# Designing a minibinder for a bacterial sorting domain

A lysine sits on a strand near the end of our target, with a leucine and a methionine nearby, placing a positive charge beside a greasy patch. The target is a secretion system C-terminal sorting domain-containing protein from a Cryomorphaceae bacterium, and the binder is a helical protein of 78 residues. All structures here are models, so every effect on binding is a prediction.

Target sequence: MKADSLGCVVPRCQYVSLPEPEPKTSINLYPNPTHGSFYLQGLQGKTLSLRVYDASGQEVLYQESISEGEAIQLNEQPSGLYMLQLLERGEVLFRKKIVKH

Starting binder: GSSETFLDRLRSNPEFRKIMREYVRDKAEETGAANLEEAARAALQELAQEQQQAQQQGNPVVIDPNDADEFAEIVLSD

Predicted starting complex, target first:
């Protein structure tokens, strides 16, 4: 990569224009794998909705608004893989694969 | 009973295909994959292994690692 249009040179441009493929850096999901409950941290006061899909593509959990540190329950669901989305105003901000035992 | 495969579920569920497509795109960026097809095949292999290990009993959905090429075709075609 070369300097951007402002002539910035490494190590770090003031515009922080180095594109990095990174997960949403402040949101974490734990534990993963889980035995039934998991938690999200790093929501930073955002109003987020939650969708969880099982390996068959069925939506098994929806919450319109989630709270920091809230226990999210998959106890009723079989062991296996799940796909989680957190959305803000319909836009997916965080995605995570969950493994449930 | 119902023997719908993981791929059958993807074919019939556009939202699930979108979810998997975005998962694949995340993996491609995370791993620096040469292209999305490579990332999709790798993702299917990983999902298959993890699903098998997580579901030691009563597994309702099987993800077959031999489906990697077809998975890539399904999730990336749209």
């Amino acid at each position: 990569m070369k300097a951007d249009s402002l002539g910035c040179v490494v190590p770090r441009c003031q515009y922080v224009s180095l594109p990095e493929p990174e997960p949403k850096t402040s949101i974490n999901l734990y534990p993963n794998p889980t035995h039934g409950s998991f938690y999200l941290q790093g929501l930073q006061g955002k109003t987020l909705s939650l969708r969880v899909y099982d390996a068959s593509g069925q939506e098994v959990l929806y919450q319109e608004s989630i709270s920091e540190g809230e226990a999210i329950q998959l106890n009723e669901q079989p062991s296996g893989l799940y796909m989680l989305q957190l959305l803000e105003r319909g836009e997916v901000l965080f995605r995570k694969k969950i493994v449930k035992h | 009973g119902s023997s719908e495969t993981f791929l059958d579920r993807l074919r019939s569920n556009p939202e699930f295909r979108k979810i998997m497509r975005e998962y694949v795109r995340d993996k491609a960026e995370e791993t620096g994959a040469a292209n999305l097809e490579e990332a999709a095949r790798a993702a299917l292999q990983e999902l298959a292994q993890e699903q098998q290990q997580a579901q030691q009993q009563g597994n309702p959905v099987v993800i077959d690692p031999n489906d990697a090429d077809e998975f890539a075709e399904i999730v990336l075609s749209d």

That lysine is the target's Lys97, and its neighbors are Leu81 and Met83. The binder's second helix lies across target Tyr53, Met83 and Arg95, while its third covers Leu81 and Lys97. Each mutant is compared with the baseline, the best design so far.

## 1. F6Y

Binder Phe6, in the first helix, only grazes target Ala55. What does adding a hydroxyl do?

Result: The mutant ranks lower. Tyr6 still grazes Ala55, while binder Arg9 gains a hydrogen bond to target Ser56 and binder Glu22 a salt bridge with target Arg95. These contacts don't explain the drop.

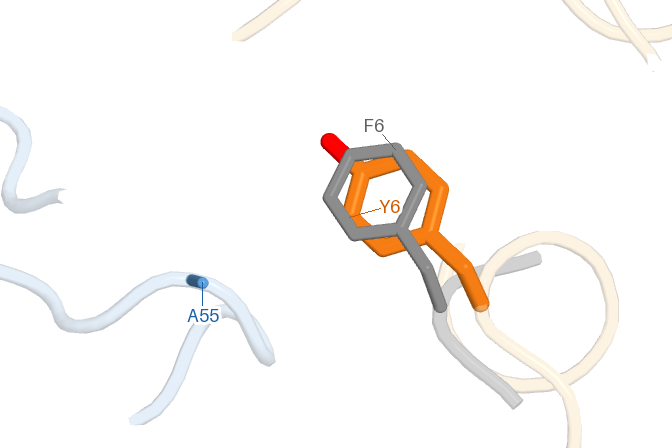
F6Y beside target Ala55, with the old side chain in gray, the new one in orange and the target in blue. These views use one predicted model apiece and draw its polar contacts as dashes; the text counts only contacts that most of the models share.

## 2. D26M

Binder Asp26, in the second helix, forms a salt bridge with target Arg95. Can methionine take its place?

Result: D26M is predicted to destabilize the complex greatly. Met26 packs against Arg95 but cannot pair with its charge. Binder Glu22 picks up a bridge to that arginine, apparently a poor substitute.

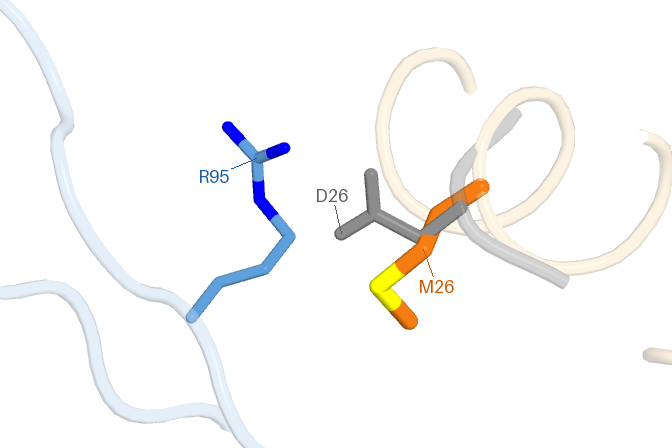
D26M with target Arg95.

## 3. R9K and I19Y

Binder Arg9 rests on target Ser56, and Ile19, in the second helix, on target Tyr53 and Met83. How do lysine and tyrosine compare?

Result: This pair ranks far lower. Lys9 still meets Ser56. Tyr19 leaves Tyr53, touches Met83, Gln85 and Arg95, and hydrogen bonds to the backbone of target Lys96 and Lys97. Meanwhile binder Tyr23 loses Met83, and binder Glu46 loses its salt bridge with Lys97. The larger ring may crowd its neighbors, though neither mutation is tested alone.

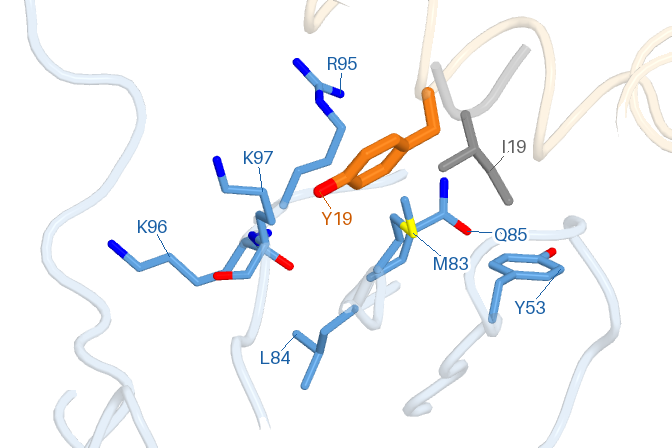
I19Y among target Tyr53, Met83, Gln85, Arg95, Lys96 and Lys97.

## 4. E29D and Q55N

Binder Glu29 has no lasting target contact, while Gln55, in a loop, lies against target Ser79. What if both are shortened by a carbon?

Result: The ranking is essentially unchanged. Asp29 stays clear of the target, Asn55 just brushes Ser79, and binder Glu22 bridges to target Arg95. The Ser79 contact seems to matter little. The baseline stays.

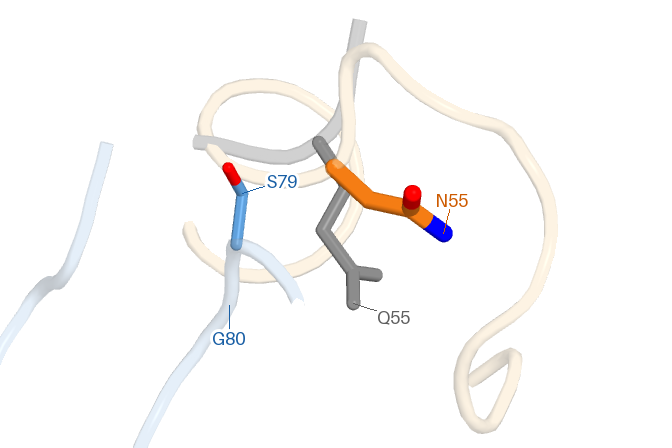
Q55N near target Ser79 and Gly80.

## 5. M20R

Binder Met20, in the second helix, packs against target Met83. How does arginine fare here?

Result: It ranks far lower, and the model cannot place the binder with confidence. Burying a charge against a nonpolar patch is a likely cost.

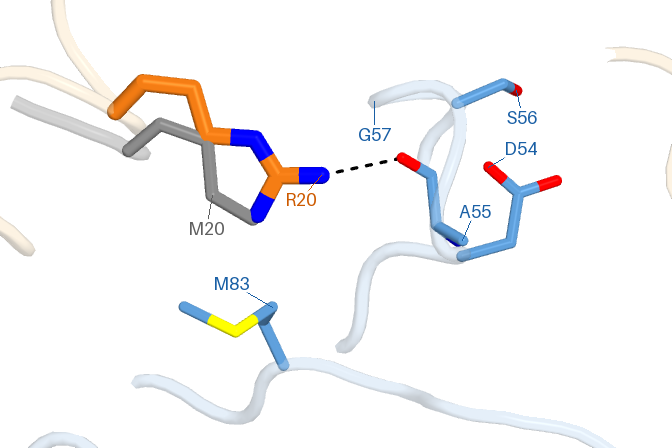
M20R with target Met83 and the stretch from Asp54 to Gly57.

## 6. F6S

Back at binder Phe6, with its faint touch on target Ala55, what does a small polar residue do?

Result: A large destabilization is predicted, with no reliable binding pose. Since tyrosine also ranks lower, Phe6 may support the binder's own core, where a purely nonpolar ring would fit best.

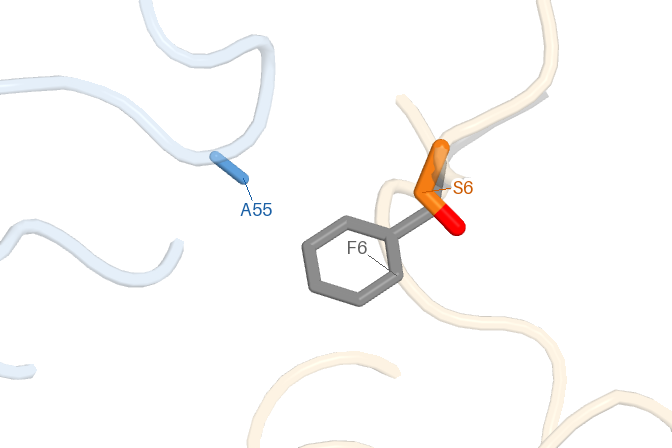
F6S near target Ala55, with the mutant laid onto the earlier design's pose.

## 7. E50D and Q51P

In the third helix, binder Glu50 packs on target Leu81 and Lys97 and forms a salt bridge with the lysine. Gln51 touches Leu81 and hydrogen bonds to its backbone. What happens with aspartate and proline?

Result: The mutant ranks far lower and finds no convincing pose. Aspartate has less reach and proline disrupts helices, so either could be responsible.

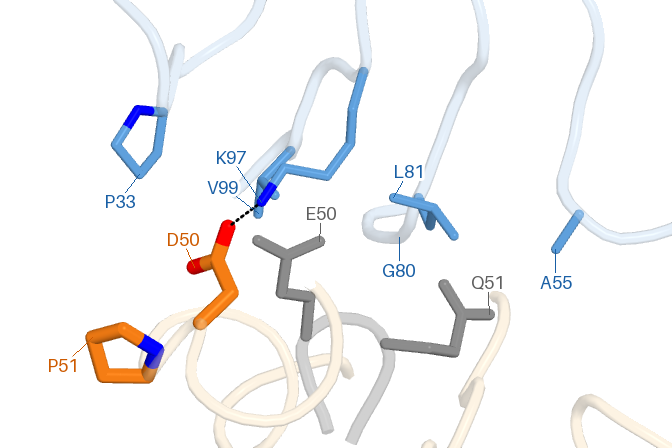
E50D and Q51P with target Gly80, Leu81, Lys97 and Val99.

## 8. E22G

Binder Glu22, in the second helix, lies against target Arg95. What if its side chain is removed?

Result: E22G is predicted to stabilize the complex and becomes the baseline. The pose shifts, and the backbone of Gly22 hydrogen bonds to Arg95. Glycine usually weakens a helix, but here it may let the arginine approach the main chain.

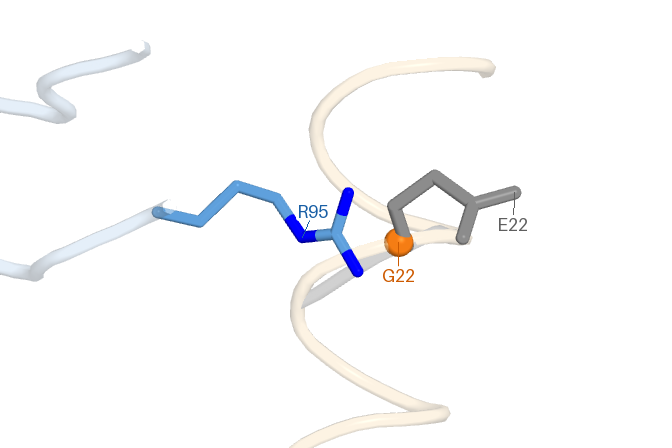
E22G with target Arg95, the old binder laid onto the new pose.

## 9. E29L and Q51R

Binder Glu29 makes no regular target contact, and Gln51 still hydrogen bonds to the backbone of target Leu81. How do leucine and arginine do?

Result: Together they rank far lower. In a shifted pose, Leu29 reaches target Pro21 and binder Phe16 picks up target Ala55. Arg51 touches Leu81 without the hydrogen bond. That loss could contribute, but the two effects can't be separated.

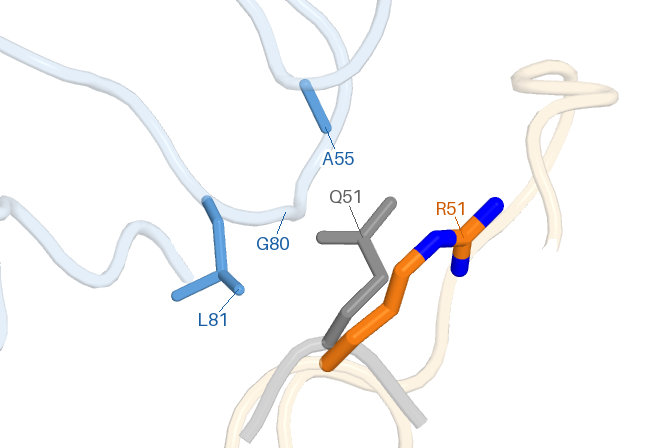
Q51R beside target Ala55, Gly80 and Leu81.

## 10. A34W

Binder Ala34 sits in a loop with no persistent target contact. Does a bulky tryptophan change anything?

Result: The predicted stability is about the same, so the baseline stays. Trp34 only skims target Leu6, probably too lightly to matter.

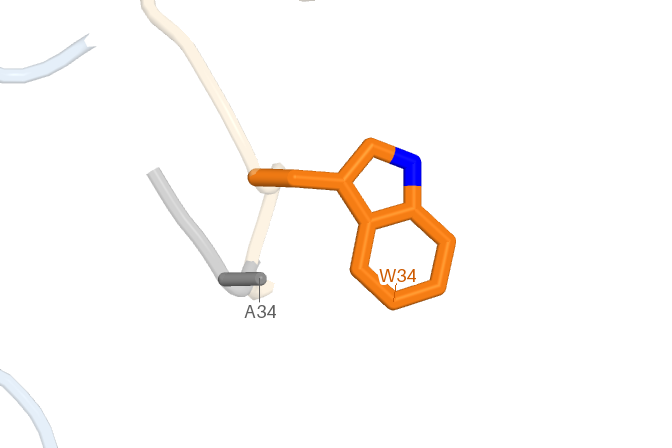
A34W, with no target residue close enough to draw.

## 11. E50R

Binder Glu50 pairs with target Lys97. What does reversing its charge do?

Result: The complex is predicted to be much less stable, and no trustworthy pose emerges. Arginine would replace an attraction to Lys97 with repulsion, a plausible cause.

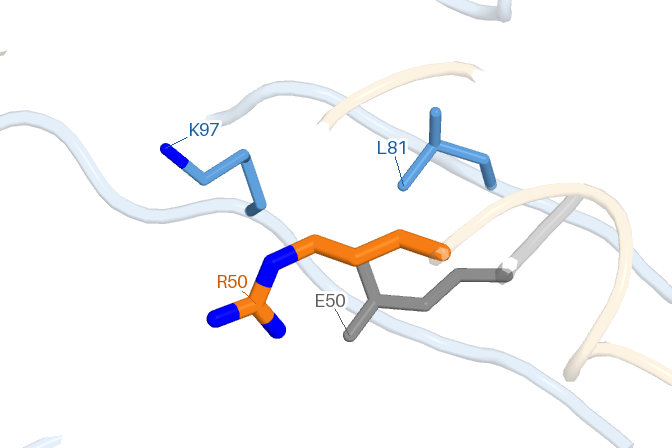
E50R with target Leu81 and Lys97.

## 12. N59P

Binder Asn59, in the loop after the third helix, has no consistent target contact. How does proline behave there?

Result: N59P ranks higher and joins E22G in the baseline. Pro59 also stays off the target, but binder Arg9 gains a hydrogen bond to target Ser56, and binder Gln56 gains one to the backbone of target Ser79. Glu50 loses its packing on Leu81, and Gln51 its hydrogen bond there. Proline may stiffen the loop in a useful shape.

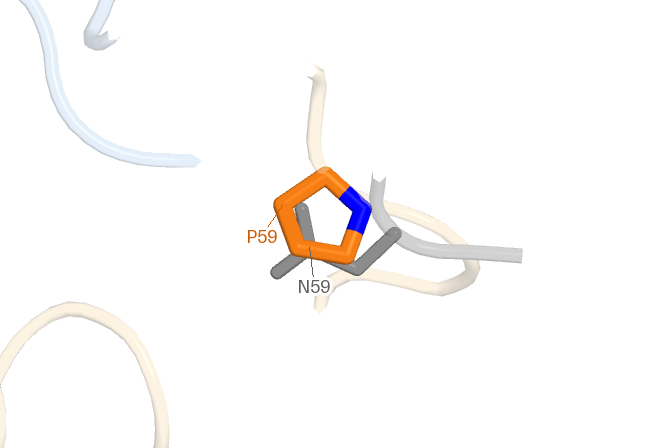
N59P, with no target residue near enough to show.

## 13. Q51M

Binder Gln51 now simply packs on target Leu81. What does the similarly sized, nonpolar methionine do?

Result: It ranks far lower. Met51 keeps the Leu81 contact, but binder Arg9 loses its hydrogen bond to target Ser56, and binder Gln56 lets go of target Ser79. Glutamine may help position the neighboring loop.

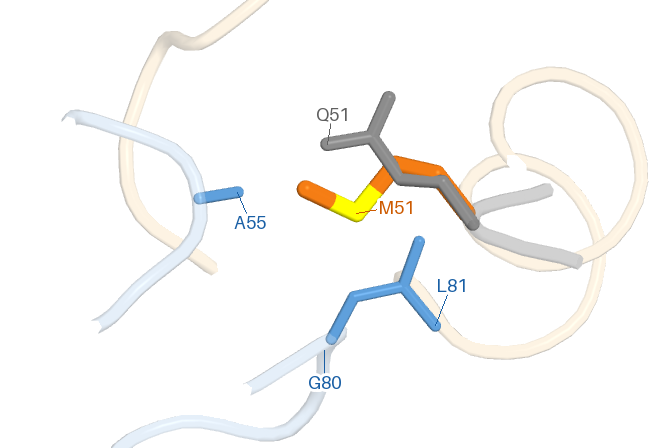
Q51M beside target Ala55, Gly80 and Leu81.

## 14. M20Y and E50N

Binder Met20 touches target Met83, and Glu50 bridges to target Lys97. Can tyrosine and asparagine fill these roles?

Result: The pair is predicted to destabilize the complex. Tyr20 keeps Met83, while Asn50 hydrogen bonds to Lys97 and packs on it and target Val99. Binder Arg9 loses its hydrogen bond to Ser56, and Gln51 leaves Leu81. A neutral amide may be a weaker partner for lysine, though Tyr20 could share the blame.

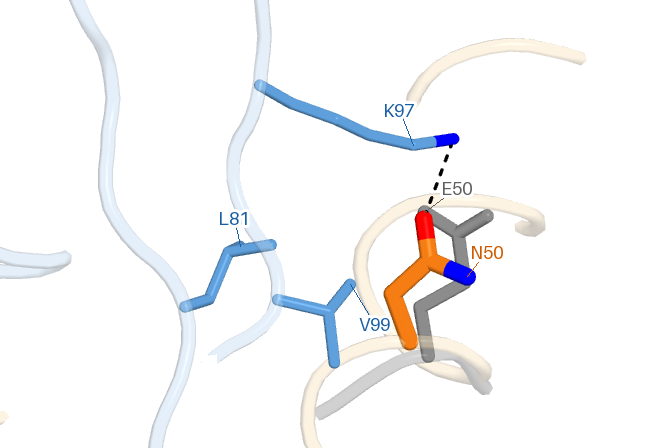
E50N with target Leu81, Lys97 and Val99.

## 15. T31V and L47M

Binder Thr31, in the second helix, has no sustained target contact. Leu47, in the third, packs on target Leu81, Met83 and Lys97. What do valine and methionine bring?

Result: This mutant ranks higher, and both mutations enter the baseline. Val31 stays off the target, while Met47 keeps Leu81 and Lys97. Both Met47 and binder Ile19 lose Met83, but binder Tyr23 gains packing on target Arg95 and hydrogen bonds to the backbone of Leu84 and Lys96. Flexible methionine may give Tyr23 room to settle, although Val31 could also help through the fold.

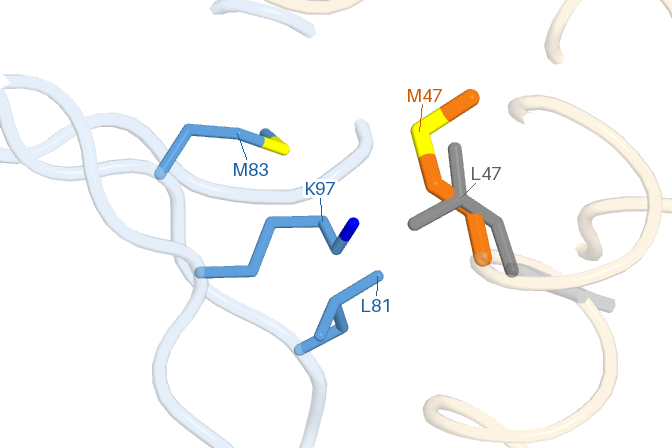
L47M with target Leu81, Met83 and Lys97.

## 16. E50K

Binder Glu50 now packs on target Leu81, Lys97 and Val99, with its salt bridge intact. What does lysine do here?

Result: E50K is predicted to destabilize the complex sharply. Lys50 keeps Leu81 and Val99 but loses Lys97, which binder Glu46 now packs against. As with arginine, like charges probably repel.

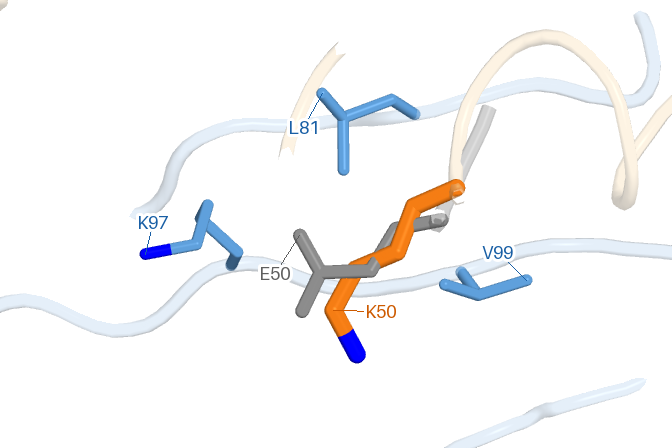
E50K with target Leu81, Lys97 and Val99.

## What this target wants

The best design carries E22G, T31V, L47M and N59P. It ranks far higher than the start, and its modeled interface is confident.

Final binder: GSSETFLDRLRSNPEFRKIMRGYVRDKAEEVGAANLEEAARAALQEMAQEQQQAQQQGPPVVIDPNDADEFAEIVLSD

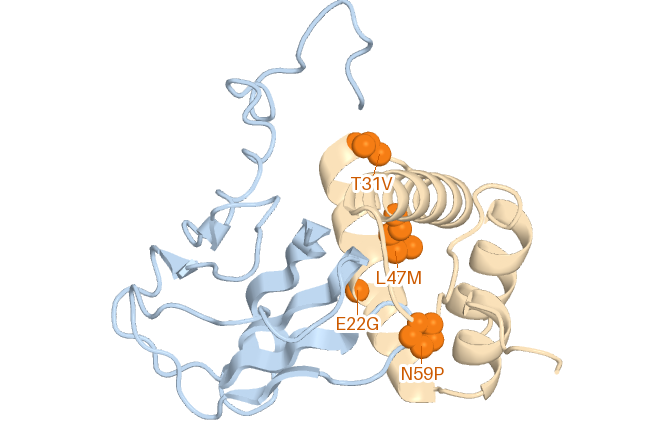
The final complex, with the target in pale blue, the binder in pale orange and side chains that differ from the start as orange spheres.

The predictions favor acids facing the target's positive charges: Asp26 for Arg95, and Glu50, joined by Glu46, for Lys97. Between them they favor nonpolar packing, with binder Phe16, Met20 and Tyr23 on target Met83, Ile19 on Tyr53, and Met47 on Leu81. Tyr23 also hydrogen bonds to the target's backbone, though it is never varied.

Around this center, the models prefer glycine at binder position 22, glutamine at 51, proline at 59 and phenylalanine at 6, the last two probably for the binder's own shape. They disfavor a positive charge at 20 or 50, methionine in place of Asp26 or Gln51, and polar replacements for Phe6. Extra contacts alone are a poor guide, since several mutants gain them and still rank lower.